# Side chains at the interface of a minibinder

Target sequence: MDEGLASFLEEPVMIIVGTQADGYLPEIARAAGAVLEADRAALHLMVSAWQWPETIANLRANRRITATFSRPADYETYQLKGTVTAIAPPTLEQQARATRYLAEIGEVLAGFGLAPEISAPWRVARDLLALRFVPEAVFVQTPGATAGQKR

Starting binder sequence: SSEKVKEAKRLIYQLAEKIIRGEDASQMLEDIANAVLKAPNEAKDPEDKKKLTISGIVLFDIRAKLGAMEKKPSPENLKEALDKILAPIN

Structure prediction before any mutation:
Amino acid sequence: MDEGLASFLEEPVMIIVGTQADGYLPEIARAAGAVLEADRAALHLMVSAWQWPETIANLRANRRITATFSRPADYETYQLKGTVTAIAPPTLEQQARATRYLAEIGEVLAGFGLAPEISAPWRVARDLLALRFVPEAVFVQTPGATAGQKR
Amino acid sequence: SSEKVKEAKRLIYQLAEKIIRGEDASQMLEDIANAVLKAPNEAKDPEDKKKLTISGIVLFDIRAKLGAMEKKPSPENLKEALDKILAPIN
Repeated sequence: MDEGLASFLEEPVMIIVGTQADGYLPEIARAAGAVLEADRAALHLMVSAWQWPETIANLRANRRITATFSRPADYETYQLKGTVTAIAPPTLEQQARATRYLAEIGEVLAGFGLAPEISAPWRVARDLLALRFVPEAVFVQTPGATAGQKR
Repeated sequence: SSEKVKEAKRLIYQLAEKIIRGEDASQMLEDIANAVLKAPNEAKDPEDKKKLTISGIVLFDIRAKLGAMEKKPSPENLKEALDKILAPIN
């Protein structure tokens, strides 16, 4: 994973987690931040199992994950597809990152006119699990001529 | 103002209907994205800015659902899932 993409994934961007059970549209959830491993071979996404139980169930059943990272200011968007290799309670560091991310994304959305009460459903931190995600493909999803291209 | 909000909402519902019919909505999604996603930055009324931002977030949820799809869902499950996505703009 190159340095430019790695930096983008750790910004206060929207992080949409997609999972799919057979016969259904993907379930979408929100992650509460991303932490890259030092070698950038994997990342950890924090997701509320309380709010998104179907997402966790799908991951336990088939481990397939799609994570869409989108910056609200300009809609720069990347979609990462891969496999979850571990689901565990967050470490203290992961919990601290989630707390910081939720405060930061809340401020970003408030700048677009979404008071904290409006954005609260997207900022739930109850019963977080850390998902170790190994990216296998990256797609550019920024609106425009390159949308849908594999990176 | 409220005209831009109504247009954004109308376009998102048209997109959802196209998806429900099982049609390829990729070009329509990109056209709507270009028209709708910059509108909050141009809104002068705080209530319009809020509504246009929510519309943009719903559009991203639809894009995320479509991009995450690996197997075709059943038609009845498709409608149910899209109704959940559209709720914030209703």

The target is a Rhodospirillales protein containing a putative pyridoxamine 5'-phosphate oxidase domain. The 90-residue binder lays its third helix across target strands bearing M14, I16 and I28. Its second helix meets target P143, and the loop after helix 3 reaches target Q20 and R64.

All structures and binding outcomes here come from computation, not experiment. Each trial changes the baseline, the best binder so far.

## 1. Binder position 74

With S to T at position 74, does the binder hold the target more tightly or less? Neither: predicted binding is about the same, and the baseline stays. This loop position makes no lasting contact with the target as serine or threonine, so the added methyl group probably has little to act on.

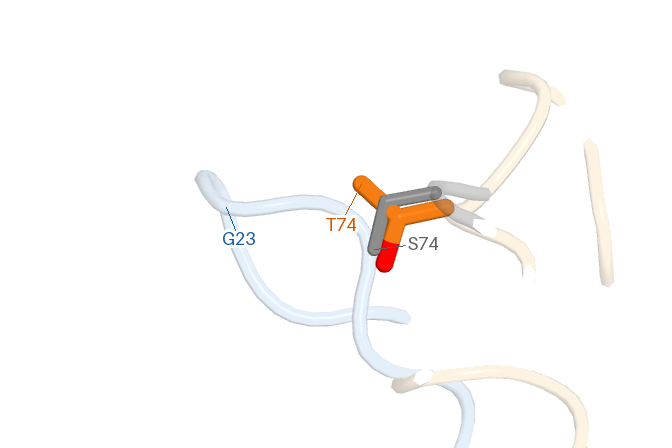
S to T at position 74 near target G23, with the old side chain gray, the new one orange and the target blue. The close-ups each come from a single predicted structure, whose polar contacts are dashed; only those that persist from model to model count as bonds in the text.

## 2. Binder positions 53 and 73

What do T to W at position 53 and P to M at position 73 do to affinity? They lower predicted affinity and are dropped. In the baseline, T53 on helix 3 hydrogen-bonds to the backbone of target F112 and touches target L114, while loop residue P73 rests on target L25. The variant cannot be placed reliably on the target, so its contacts offer no explanation.

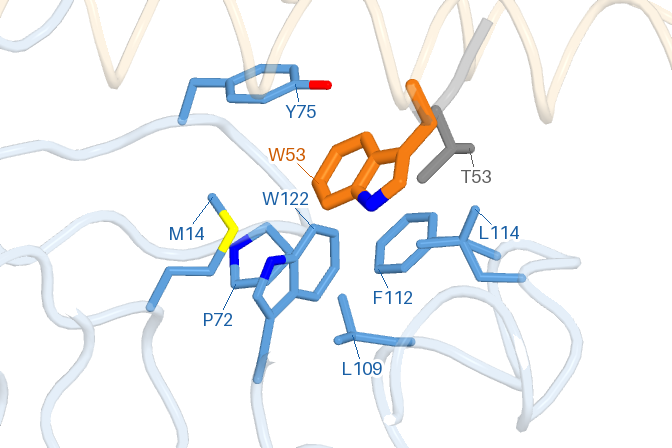
T to W at position 53, among target F112, L114 and W122.

## 3. Binder positions 33 and 34

What is the effect of A to Q at position 33 with N to L at position 34? Predicted affinity increases, and both changes enter the baseline. On helix 2, residue 33 touches target P143 before and after. Binder N34 only grazes that proline, whereas L34 sits against it. Leucine plausibly suits the nonpolar ring, though this trial cannot divide the credit.

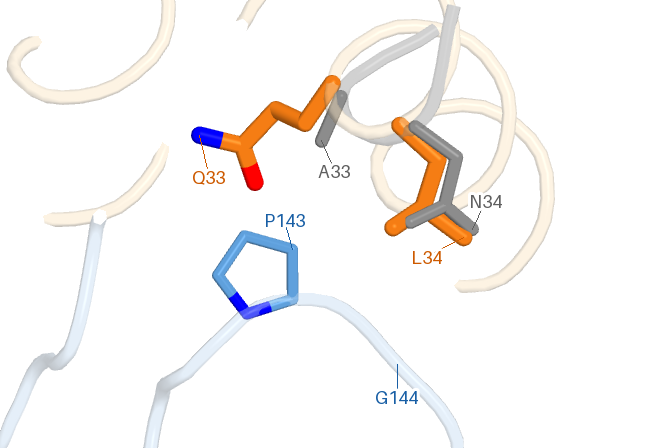
A to Q at position 33 and N to L at position 34, beside target P143 and G144.

## 4. Binder positions 70 and 73

Does binding improve or drop with E to L at position 70 and P to S at position 73? It is far worse in the prediction, so neither change is kept. In the baseline's loop, E70 forms a salt bridge with target R64, and P73 lies against target Y24 and L25. Losing the charge and the rigid ring could both matter, but the variant's placement is too uncertain to tell.

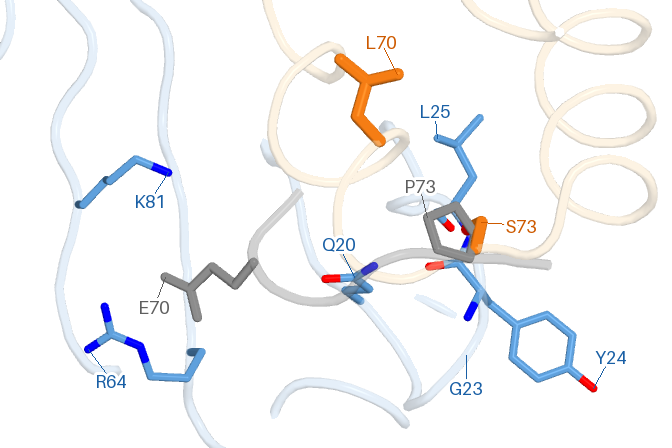
E to L at position 70 and P to S at position 73, overlaid on the baseline's pose near target Y24, L25 and R64.

## 5. Binder position 68

What does A to V at position 68 do to affinity? It lowers computed affinity, so alanine stays. At the end of helix 3, A68 nestles against target G18, P26 and T66. Valine trades target P26 for T19, and binder T53 loses its hydrogen bond to target F112. The branched side chain may nudge the helix out of place.

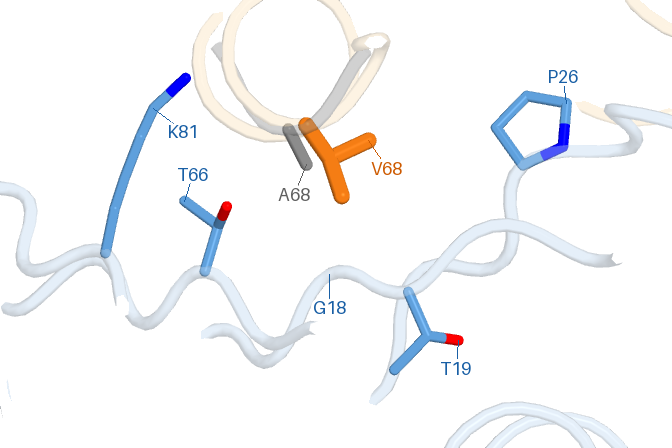
A to V at position 68, with target G18, T19, P26 and T66.

## 6. Binder position 64

How does A to W at position 64 affect affinity? Modelled affinity decreases sharply, and the baseline stands. On helix 3, A64 faces target I16 and T68. Tryptophan also reaches target T77 and Q141, but the same helix loses contacts with target F112 and P143. Its bulk probably props the helix away, so touching more residues locally need not help overall.

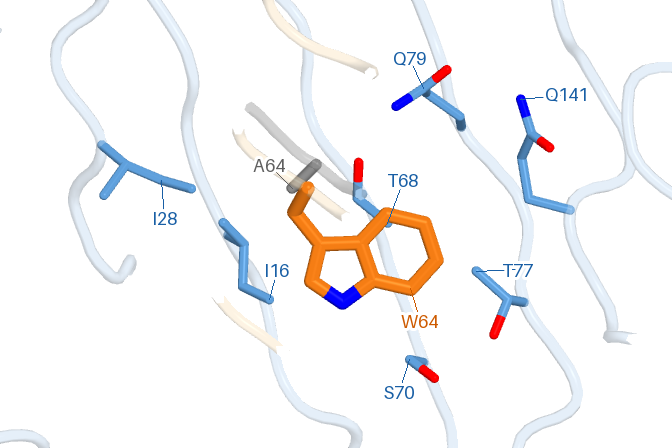
A to W at position 64, with target I16, T68, T77 and Q141.

## 7. Binder positions 63 and 77

Do R to Y at position 63 and N to M at position 77 strengthen or weaken binding? Predicted binding drops steeply, and both are set aside. R63 on helix 3 hydrogen-bonds to target Q141, and N77 on helix 4 to the backbone of target G23. Both bonds disappear: the tyrosine leans on target P143, and the methionine just brushes target L25. Helix 2 also loses its hold on target P143 and G144, perhaps displaced by the tyrosine.

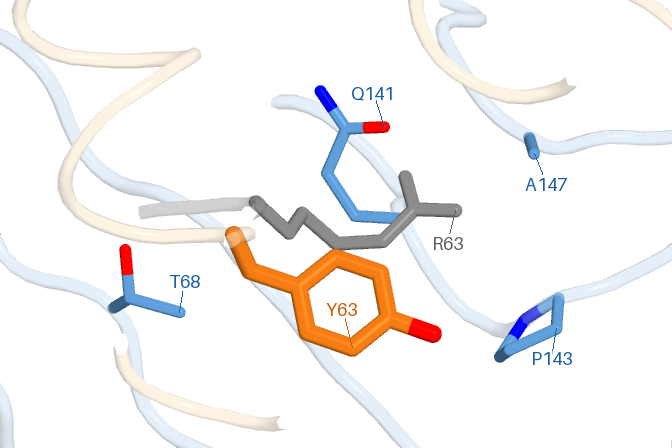
R to Y at position 63, near target Q141 and P143.

## 8. Binder position 81

What happens to affinity with A to L at position 81? It is predicted to fall, so alanine remains. A81 on helix 4 fits against target L25, while leucine only skims target P26. Binder K65 and P73 also lose contacts with this target strand, suggesting too little room for the larger side chain.

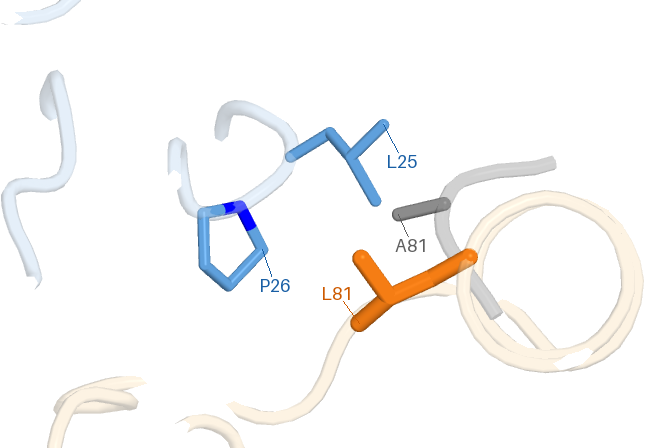
A to L at position 81, beside target L25 and P26.

## 9. Binder position 71

What effect does K to E at position 71 have? Computed affinity increases, and E71 joins the baseline. This loop residue keeps its backbone hydrogen bond to target Q20, but exchanges a salt bridge with target D22 for neighbouring like charges, which normally repel. The local contacts do not explain the gain. Elsewhere, binder E30 meets target P143, and binder R63 bonds to the backbone of target Q141.

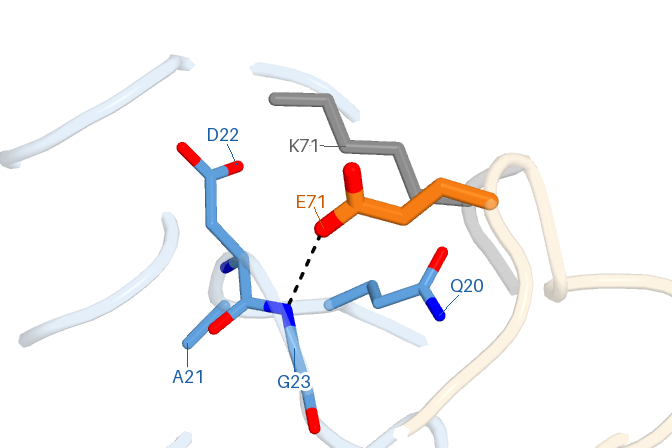
K to E at position 71, near target Q20 and D22.

## 10. Binder position 70

Does the design bind better or worse with E to T at position 70? Worse, by prediction, so glutamate stays. Threonine retains the backbone hydrogen bond to target Q20 and adds one from its side chain, but gives up the salt bridge with target R64. A neutral hydrogen bond seems a poor substitute for that charge pairing.

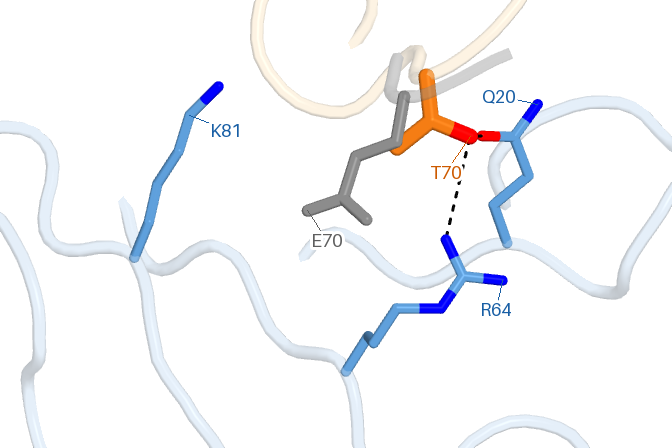
E to T at position 70, with target Q20, R64 and K81.

## 11. Binder position 65

What does K to L at position 65 do to affinity? It raises predicted affinity greatly, and L65 is carried forward. K65 on helix 3 lies across target L25, P26 and I28, hydrogen-bonding to the proline's backbone. Leucine loses that bond but still covers target P26 and I28. It probably suits this nonpolar patch because it avoids the cost of partly burying a charge.

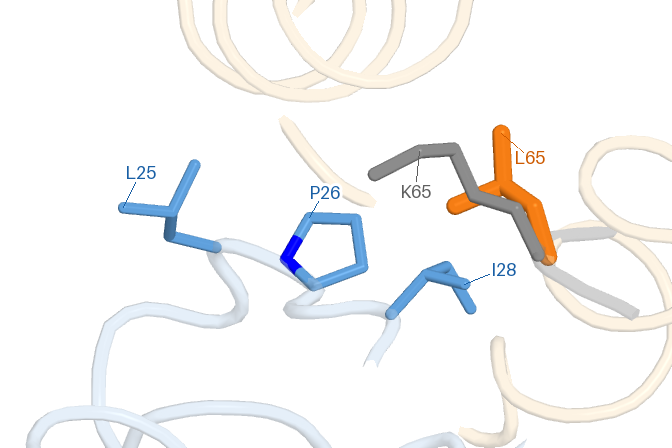
K to L at position 65, with target L25, P26 and I28.

## 12. Binder position 34

How does L to S at position 34 affect affinity? There is no discernible predicted effect, and the baseline keeps leucine. Binder L34 touches target P143 and G144, while serine makes no persistent contact. That packing appears dispensable in this baseline, a caution against crediting leucine alone for trial 3.

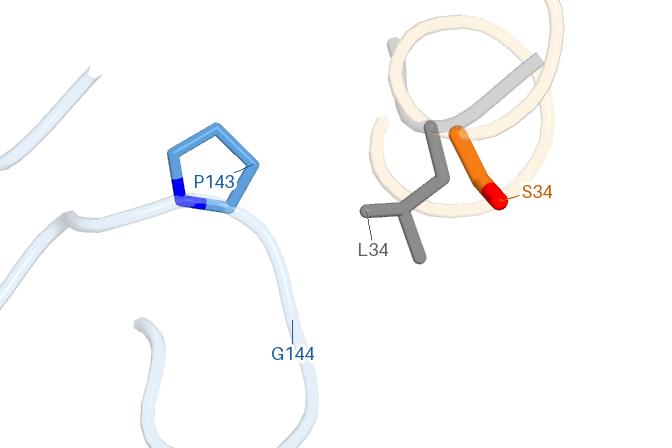
L to S at position 34, beside target P143 and G144.

## 13. Binder positions 70 and 85

Is binding stronger or weaker with E to Y at position 70 and I to Y at position 85? Modelled binding is weaker, and neither change is kept. Binder Y70 adds hydrogen bonds to target D22 and N62. On helix 4, Y85 stays against target I28 and adds bonds to its backbone and to target E27. The lost salt bridge with target R64 may outweigh these gains, though position 85 could share the blame.

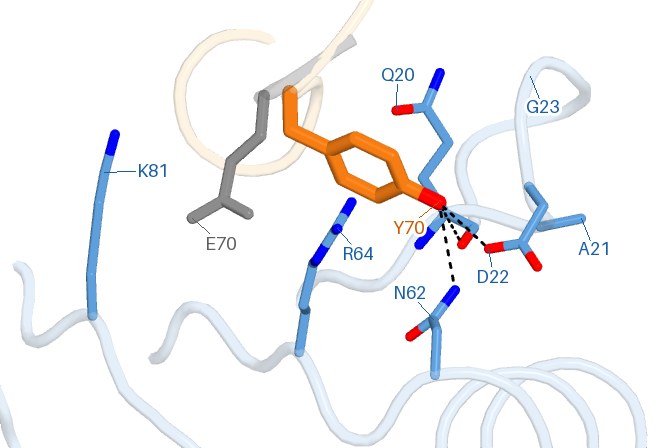
E to Y at position 70, among target Q20, D22, N62 and R64.

## 14. Binder positions 61 and 71

What do D to P at position 61 and E to Q at position 71 do to affinity? They lower expected affinity, leaving the baseline as it is. Binder Q71 preserves the glutamate's contacts with target Q20 and Y24. Binder D61 touches target I28 and pairs with target R30, whereas proline meets only target I16. Proline also tends to distort helices, making it the likelier cause, although it is not tested alone.

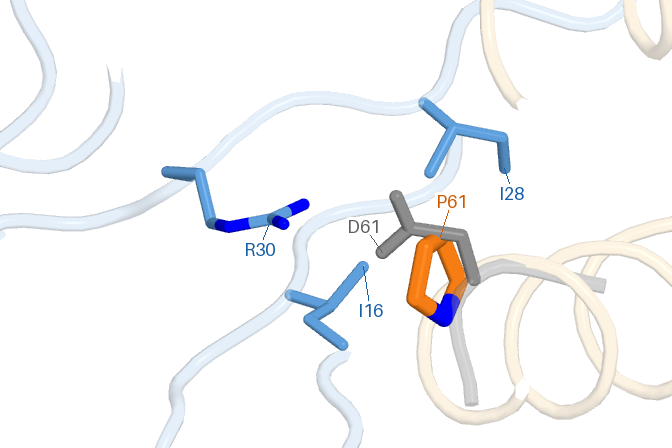
D to P at position 61, with target I16, I28 and R30.

## 15. Binder positions 70 and 71

What is the effect of E to D at position 70 with E to L at position 71? Predicted affinity is essentially unchanged, so the baseline holds. Aspartate keeps the salt bridge with target R64 and adds one with target K81, while leucine still rests on target Y24. Both retain backbone hydrogen bonds to target Q20. This fits a preference for negative charge at position 70 and some freedom at 71.

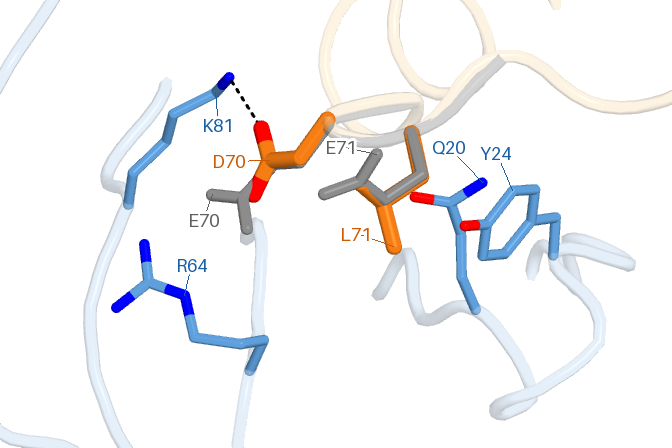
E to D at position 70 and E to L at position 71, with target Q20, Y24, R64 and K81.

## What this target wants

The best design combines A to Q at position 33, N to L at position 34, K to L at position 65 and K to E at position 71. It is predicted to bind far better than the start, with a confidently modelled interface.

Final sequence: SSEKVKEAKRLIYQLAEKIIRGEDASQMLEDIQLAVLKAPNEAKDPEDKKKLTISGIVLFDIRALLGAMEEKPSPENLKEALDKILAPIN

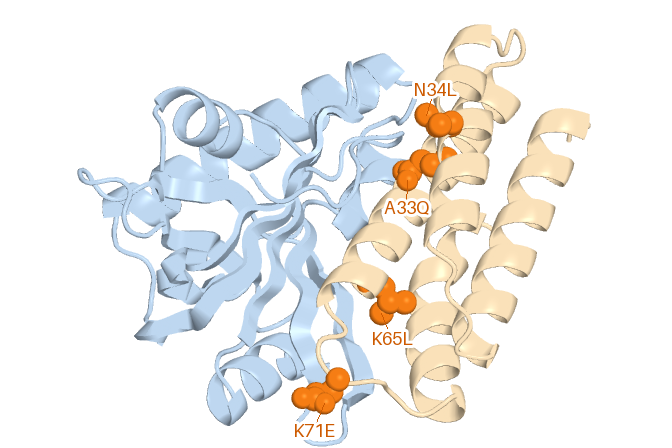
The final complex, with the target pale blue, the binder pale orange and the changed side chains as orange spheres.

The predictions favor a binder whose third helix lies close against the target's strands. Binder I57 and F60, never varied here, supply nonpolar contacts, and leucine at 65 is strongly preferred to lysine over target P26 and I28. Binder positions 64, 68 and 81 favor alanine over the larger residues tried.

In the binder's loop, the predictions favor an acid at 70 facing target R64, and glutamate over lysine at 71. On helix 2, Q33 and L34 help as a pair near target P143, although serine is tolerated at 34. Paired changes give more tentative support for keeping binder T53, D61, R63, P73, N77 and I85.

The things to avoid are added bulk where the fit is already close, a charged side chain at binder position 65, a neutral one at 70 and, probably, proline within helix 3.